Design review of a nanobody against a grass HMA domain-containing protein

The target was an HMA domain-containing protein from the grass family, Poaceae, and its sequence may cover only one domain. All structures here were computed, and every effect on binding is a prediction rather than a measurement.

Target sequence: MSDKFYRMTVRMSIDCNGCYKRIRRVLLQMQEDLDSHLIDRKQQRVSVCGAFVPQDVAIKLRNKANRRVEILEIKEIDAGDGHRP

Starting nanobody: QVQLVESGGGSVQAGGSLRLSCAASGTTSSIKTFGWFRQAPGKEREGVAALLREYEITYYADSVKGRFTVSLDNAKNTVYLQMNSLKPEDTALYYCAAARSDDLIGPKPEDFDYWGQGTQVTVSA

The two are predicted to dock like this:
Amino acid sequence: MSDKFYRMTVRMSIDCNGCYKRIRRVLLQMQEDLDSHLIDRKQQRVSVCGAFVPQDVAIKLRNKANRRVEILEIKEIDAGDGHRP
Amino acid sequence: QVQLVESGGGSVQAGGSLRLSCAASGTTSSIKTFGWFRQAPGKEREGVAALLREYEITYYADSVKGRFTVSLDNAKNTVYLQMNSLKPEDTALYYCAAARSDDLIGPKPEDFDYWGQGTQVTVSA
Repeated sequence: MSDKFYRMTVRMSIDCNGCYKRIRRVLLQMQEDLDSHLIDRKQQRVSVCGAFVPQDVAIKLRNKANRRVEILEIKEIDAGDGHRP
Repeated sequence: QVQLVESGGGSVQAGGSLRLSCAASGTTSSIKTFGWFRQAPGKEREGVAALLREYEITYYADSVKGRFTVSLDNAKNTVYLQMNSLKPEDTALYYCAAARSDDLIGPKPEDFDYWGQGTQVTVSA
């Protein structure tokens, strides 16, 4: 486990209901790594928060959802930061 | 060791396109990540794009998203940067870089082990 807390946003193709369900299932299988997730079908984006290693989560998404992953943002979240999601 | 050779730079008018190539040679099986960087006069070198080789997971700087595409030809050990809708602010010396690690968080120069010589891209208004 990472000893740092991150918010990561990736772009993934979510152009069908089956694609959405598969991505959702993959994210739920990572519950011990992720505190939360958000799937935005209209923008074709997935956001995750938690204490994880960003590249490991991106690799799991790519492999288990079998879809290209583009990392849009990785932000380390510090305690006491005034701007939380 | 790994050698990286960039090509494809040149001059183009705004709105134009260029395709950069980076041929890798040597012990290329050790490479897990390719990166493209650029440095304009008087500025620090900045990450433009990166690609995790095995998984083809990509990253792009905000300033180039939607305009630049990184890709890989594993058979030729060559990484490409397709640059579309070029702007004068894209003018810079562009570098190819490679890393033996895939645990990078965004492309930072200090995380890359091997560097090319750079190829100049000039975009006129």

Residues are numbered sequentially along each chain, not by an antibody scheme. The starting design sat with its CDR2 against a target helix and a neighboring strand. Binder Leu52 and Tyr55 lay on the helix, while Ile57 reached both helix and strand. The backbone of binder Thr58 hydrogen-bonded to that of target Val69 and Ile71, and binder Glu56 formed a salt bridge with target Arg68. Binder Tyr59 and the framework residues Tyr60 and Lys65 followed the strand, touching target Ile71, Glu70 and Leu72 respectively. From CDR3, Asp103 and Ile105 met target Gln55 and Pro54.

Each candidate carried substitutions in the nanobody and was compared with the working design, the best one up to that point.

1. Tyr55His + Thr58Tyr changed CDR2, where Tyr55 lay against target Ile59, Arg62 and Asn63 and Thr58 paired with the target backbone. Computed binding went down. The candidate had no reliable pose. Histidine may have covered the helix less well, or tyrosine may have disturbed the backbone pairing, but the effects could not be separated.

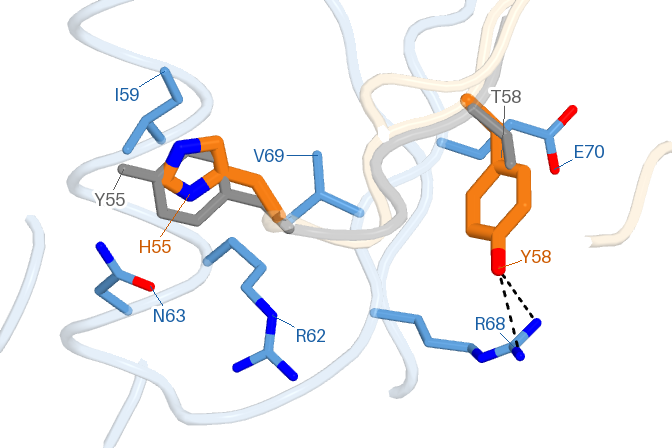
Tyr55His + Thr58Tyr near target Ile59, Arg62, Asn63 and Arg68 to Glu70, with old side chains gray, new ones orange and target residues blue. These views use one predicted model apiece and draw its polar contacts as dashes; the text goes by what most predictions agree on, which may be fewer bonds.

2. Tyr59Asp put a short acid in place of the CDR2 ring that rested on target Ile71. The calculation disfavored it. No dependable placement emerged, plausibly because a carboxylate is costly to strip of water beside a hydrophobic side chain.

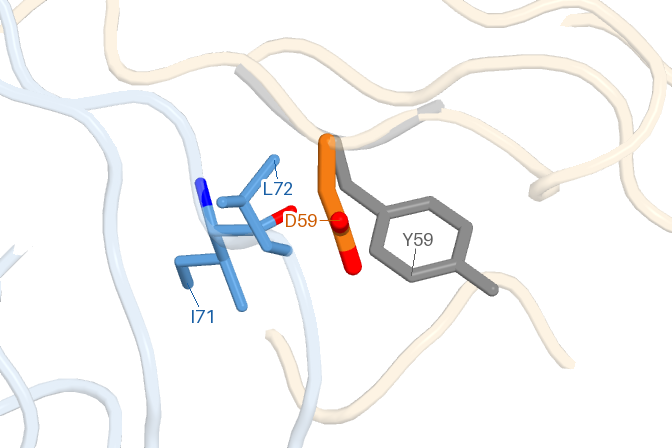
Tyr59Asp laid onto the earlier design's pose, beside target Ile71 and Leu72.

3. Thr33Ala + Glu54Lys altered a CDR1 and a CDR2 residue, neither in steady contact with the target. By the model, this candidate was less likely to bind. Its pose was uncertain, and the contacts did not explain why, although an indirect effect on loop shape or charge was possible.

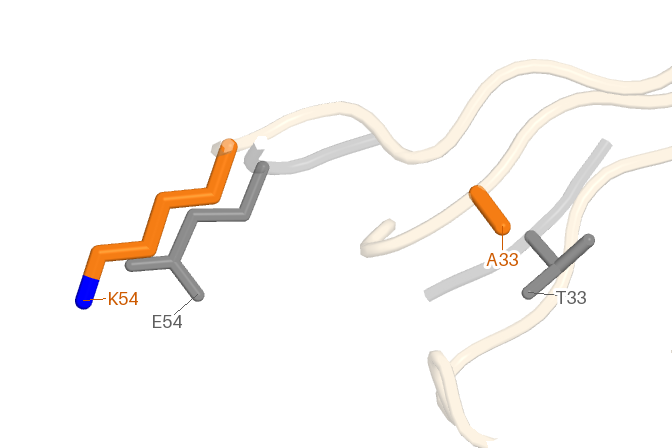
Thr33Ala + Glu54Lys, with no target residue close enough to be drawn.

4. Leu52Met replaced the CDR2 leucine that touched target Ile59. Computed binding went up, and the candidate became the working design. Met52 kept that contact and also reached target Gln55, although binder Tyr59 loosened against target Ile71. The longer, flexible side chain probably followed the helix surface better than branched leucine did.

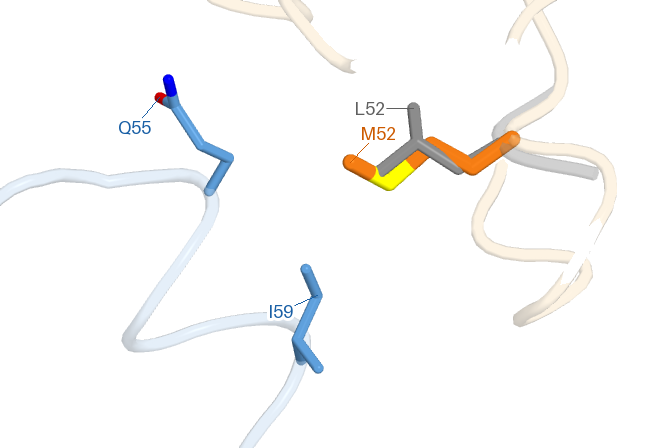
Leu52Met beside target Gln55 and Ile59.

5. Glu56Val removed a CDR2 acid that, in the working design, no longer showed its salt bridge and only grazed target Val69. The substitution was predicted to be damaging. Valine grazed the same residue, so the contacts offered no explanation. A short, beta-branched side chain may have suited the loop poorly.

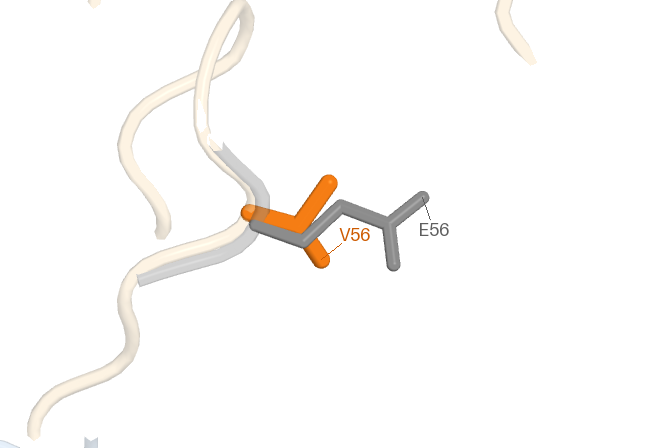
Glu56Val, with no target residue near enough to be shown.

6. Leu104Met exchanged a CDR3 residue that had no lasting contact with the target. It was predicted to be tolerated, with no clear gain, and was not kept. Methionine brushed target Ile71 and Ile74, apparently too lightly to matter.

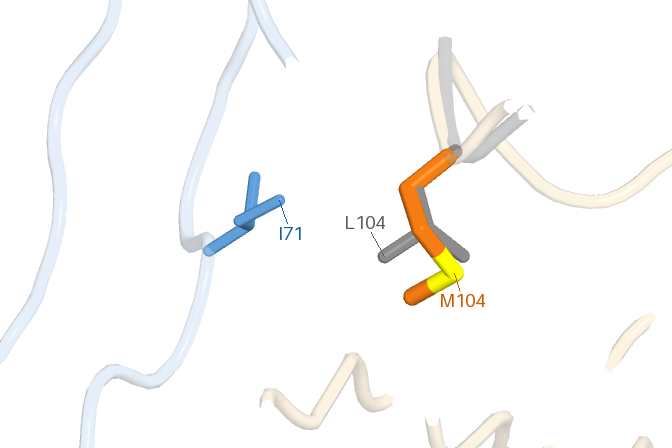
Leu104Met near target Ile71.

7. Ile57Tyr enlarged the CDR2 residue nestled among target Ala58, Ile59, Arg62, Val69 and Ile71. Computed binding went down sharply. The model could not place the candidate with confidence. A long, rigid ring with a polar tip was probably too much for this largely hydrophobic groove between helix and strand.

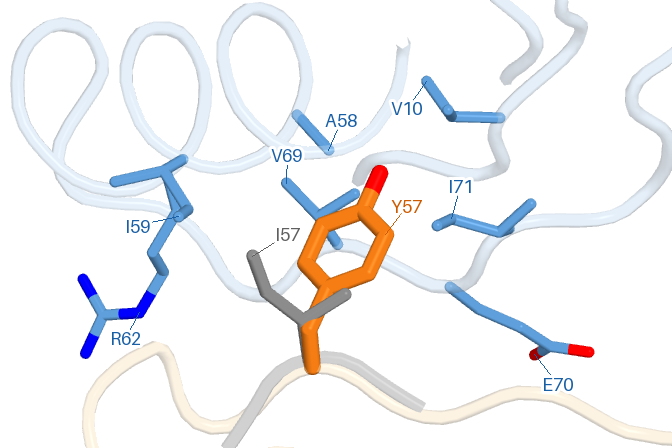
Ile57Tyr laid onto the earlier design's pose, among target Val10, Ala58, Ile59, Arg62 and Val69 to Ile71.

8. Ile57Val shortened the same groove-filling residue by one carbon. The calculation strongly disfavored it, and again no reliable pose was found. Valine kept the branching and hydrophobicity but presumably left space unfilled. Together with the tyrosine result, this suggested a close requirement for size and shape.

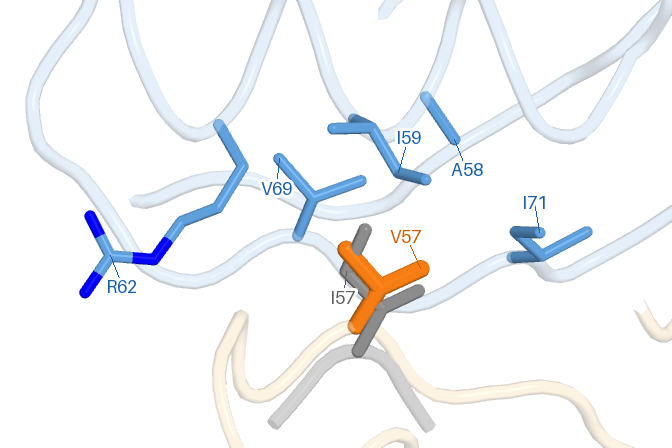
Ile57Val among target Ala58, Ile59, Arg62, Val69 and Ile71.

9. Tyr59Met replaced the ring that now made only marginal contact with target Ile71. The candidate was more likely to bind, by the model, and was carried forward. Met59 settled against Ile71, restoring the packing that had faded with Leu52Met. Unlike aspartate, it offered a nonpolar surface, and it could probably adjust to the strand more readily than tyrosine.

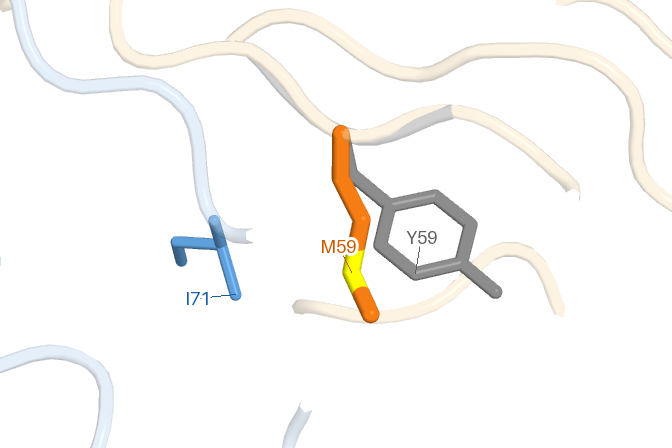
Tyr59Met beside target Ile71.

10. Thr58Ile changed the side chain of the residue whose backbone paired with target Val69 and Ile71. Computed binding went down. The hydrogen bonds persisted, so their loss was not the cause. Since isoleucine is also beta-branched, the result hinted that threonine's hydroxyl or smaller size mattered here.

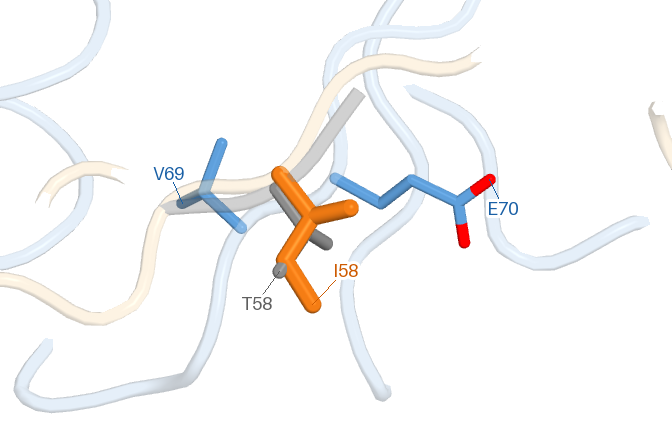
Thr58Ile beside target Val69 and Glu70.

11. Ile105Arg put a charge into CDR3 where isoleucine had come to touch target Pro54, Gln55 and Ile74. Computed binding stayed about level, and the working design was retained. Arginine still lay against Ile74 and formed a hydrogen bond to target Tyr6, which may have offset the packing it gave up.

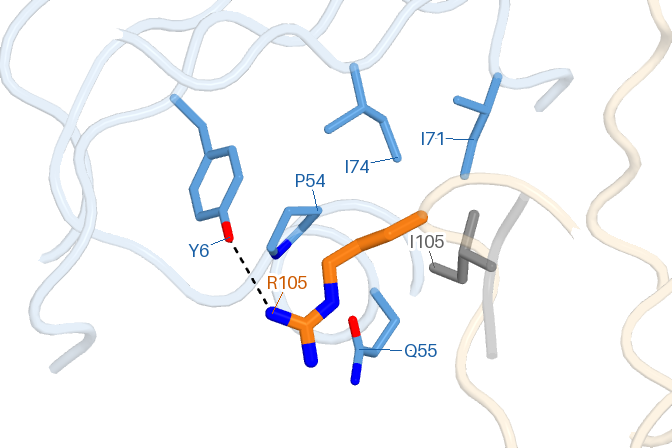
Ile105Arg among target Tyr6, Pro54, Gln55, Ile71 and Ile74.

12. Tyr55Phe + Thr58Leu removed hydroxyls from the residue lying on target Ile59, Arg62 and Asn63 and from the one paired with the target backbone. The pair was predicted to be severely damaging. Phe55 kept its hydrogen bond to Arg62, made through a backbone atom, but no longer packed against that residue. Leu58 preserved the pairing and added contacts with target Arg68 and Glu70. Those additions were evidently not enough, though neither substitution could be blamed alone.

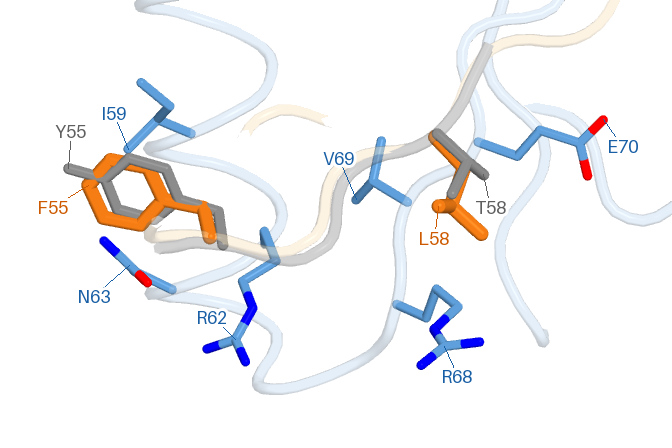
Tyr55Phe + Thr58Leu near target Ile59, Arg62, Asn63 and Arg68 to Glu70.

13. Met52Asn + Ile57Val + Thr58Asn altered the contact with target Gln55 and Ile59, the residue in the groove and the backbone-pairing position together. By the model, the candidate was far less likely to bind. It had no convincing pose. Ile57Val had been very costly by itself and could have accounted for this, leaving the effect of either asparagine unknown.

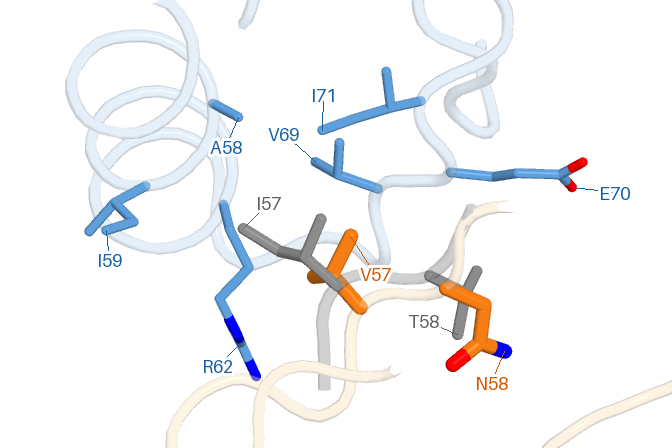
Ile57Val + Thr58Asn laid onto the earlier design's pose, near target Ala58, Ile59, Arg62 and Val69 to Ile71.

14. Glu56Trp + Leu104Gly + Pro107Leu changed the acid that skimmed target Val69 and two CDR3 residues without steady contacts. The calculation favored the combination, which became the working design. Trp56 packed against target Arg68, the new CDR3 residues stayed clear of the target, and binder Ile105 lost its contact with target Ile74. An aromatic face suits arginine's flat, charged end, making Trp56 a plausible contributor, but a change in CDR3 shape could also have been responsible.

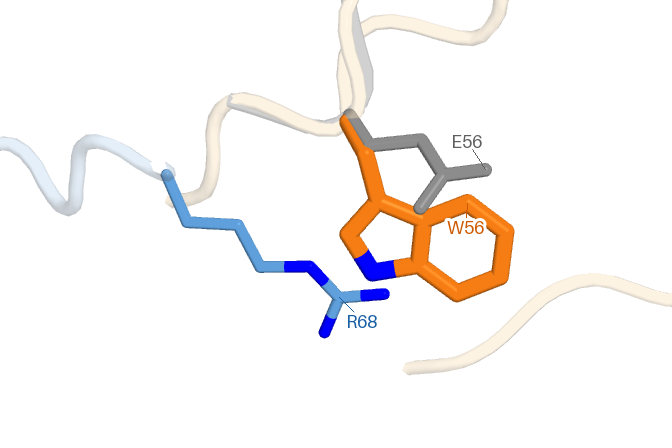
Glu56Trp beside target Arg68.

15. Met52Ala cut back the side chain that lay across target Gln55 and Ile59. Computed binding went down steeply. No trustworthy pose remained, probably because a methyl group could not reach the helix as leucine and methionine had.

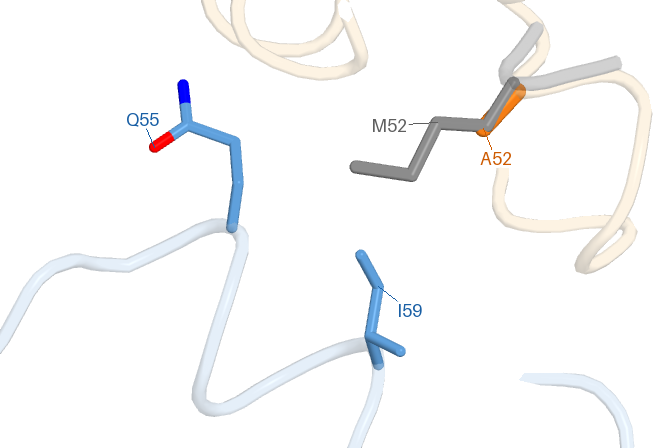
Met52Ala near target Gln55 and Ile59.

16. Thr58Arg + Met59Trp placed large side chains at the backbone-pairing position and at the adjacent contact with target Ile71. The pair was strongly disfavored by the calculation. The candidate could not be placed reliably. Bulk at either position might have kept CDR2 from lying along the strand, and neither substitution was tested alone.

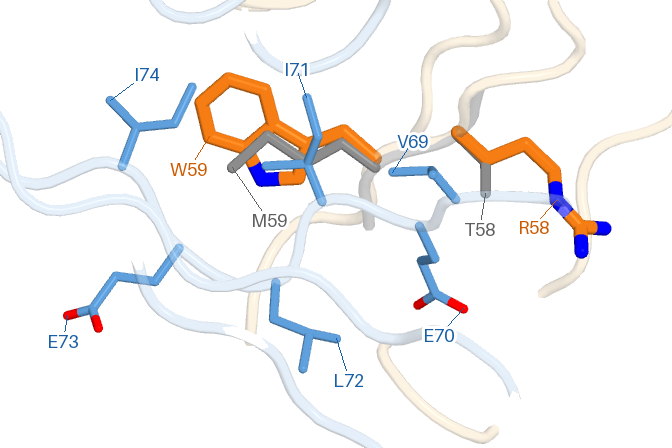
Thr58Arg + Met59Trp along target Val69 to Ile74.

17. Asp102Gly removed a CDR3 side chain that by then rested against target Gln55. The model rated this candidate less likely to bind. Glycine scarcely reached Gln55, so lost packing was a likely cause, perhaps along with a more flexible loop.

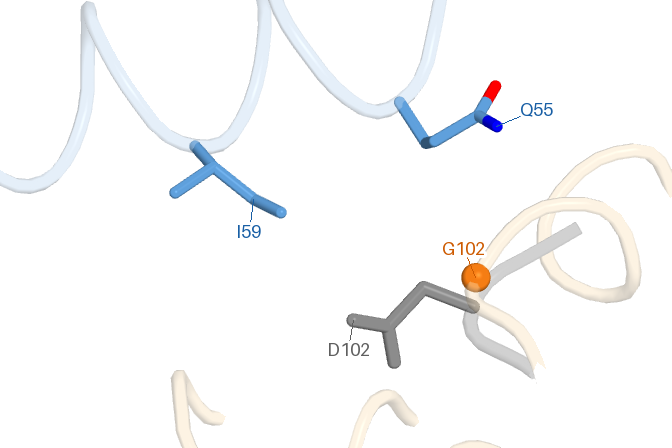
Asp102Gly near target Gln55 and Ile59.

18. Trp56Tyr + Asp103Ser changed the ring against target Arg68 and the CDR3 acid that hydrogen-bonded to target Gln55. The pair was predicted to be advantageous and was kept. Tyr56 still lay against Arg68, whereas Ser103 lost the hydrogen bond and only brushed Gln55. That bond therefore seemed dispensable in this setting, but the contacts did not explain the gain or show which substitution produced it.

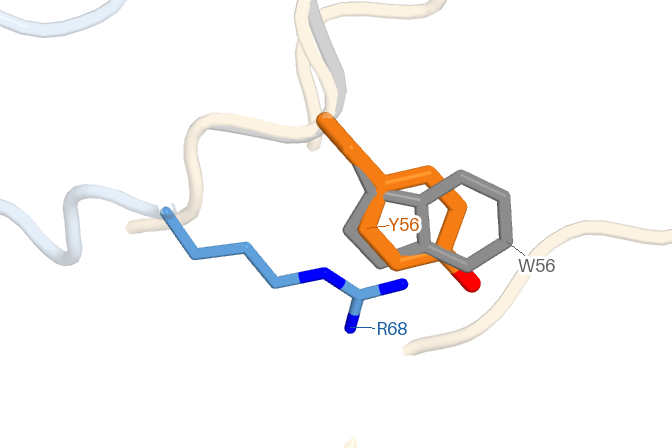
Trp56Tyr beside target Arg68.

Candidate 18 was the best design overall. It differed from the start by Leu52Met + Glu56Tyr + Tyr59Met + Asp103Ser + Leu104Gly + Pro107Leu. Its computed binding was far better than the starting design's, and its interface was predicted with confidence.

Final nanobody: QVQLVESGGGSVQAGGSLRLSCAASGTTSSIKTFGWFRQAPGKEREGVAALMREYYITMYADSVKGRFTVSLDNAKNTVYLQMNSLKPEDTALYYCAAARSDSGIGLKPEDFDYWGQGTQVTVSA

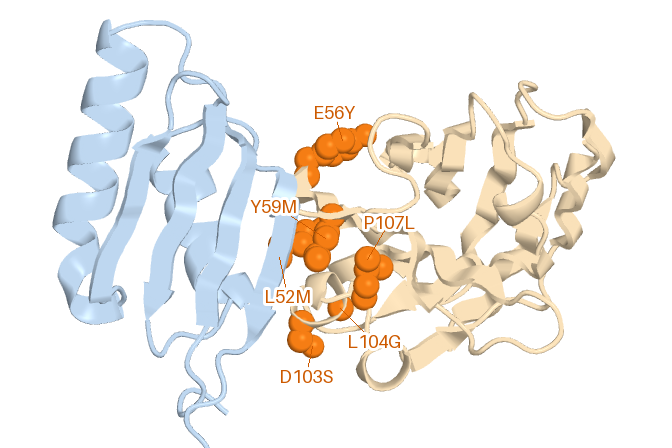
The final complex, with the target pale blue, the binder pale orange and side chains that differ from the start shown as orange spheres.

The predictions favored a binder that filled the groove between the target's helix and strand while pairing with the backbone of target Val69 and Ile71. Binder position 57 called for isoleucine, with both a smaller and a larger residue proving very costly. Threonine was preferred at 58, where every candidate that replaced it fared worse, although only isoleucine was tried alone. Flexible, hydrophobic methionine suited position 52, against target Gln55 and Ile59, and position 59, which finally reached target Ile71 and Ile74. Tyr55 on the helix was best retained, though it was never changed by itself. An aromatic residue at 56, facing target Arg68, appeared in two favored combinations.

Framework Tyr60 and Lys65 still met target Glu70 and Leu72 but were never varied. In CDR3, Asp102 against target Gln55 and Ile59 was preferred to glycine, while positions 104 and 105 allowed some latitude. The calculations argued against trimming position 52 to alanine, resizing 57, and placing valine at 56, added bulk at 58 or an acid at 59. They also advised care with residues outside the interface, since Thr33Ala + Glu54Lys lowered computed binding without replacing any steady contact.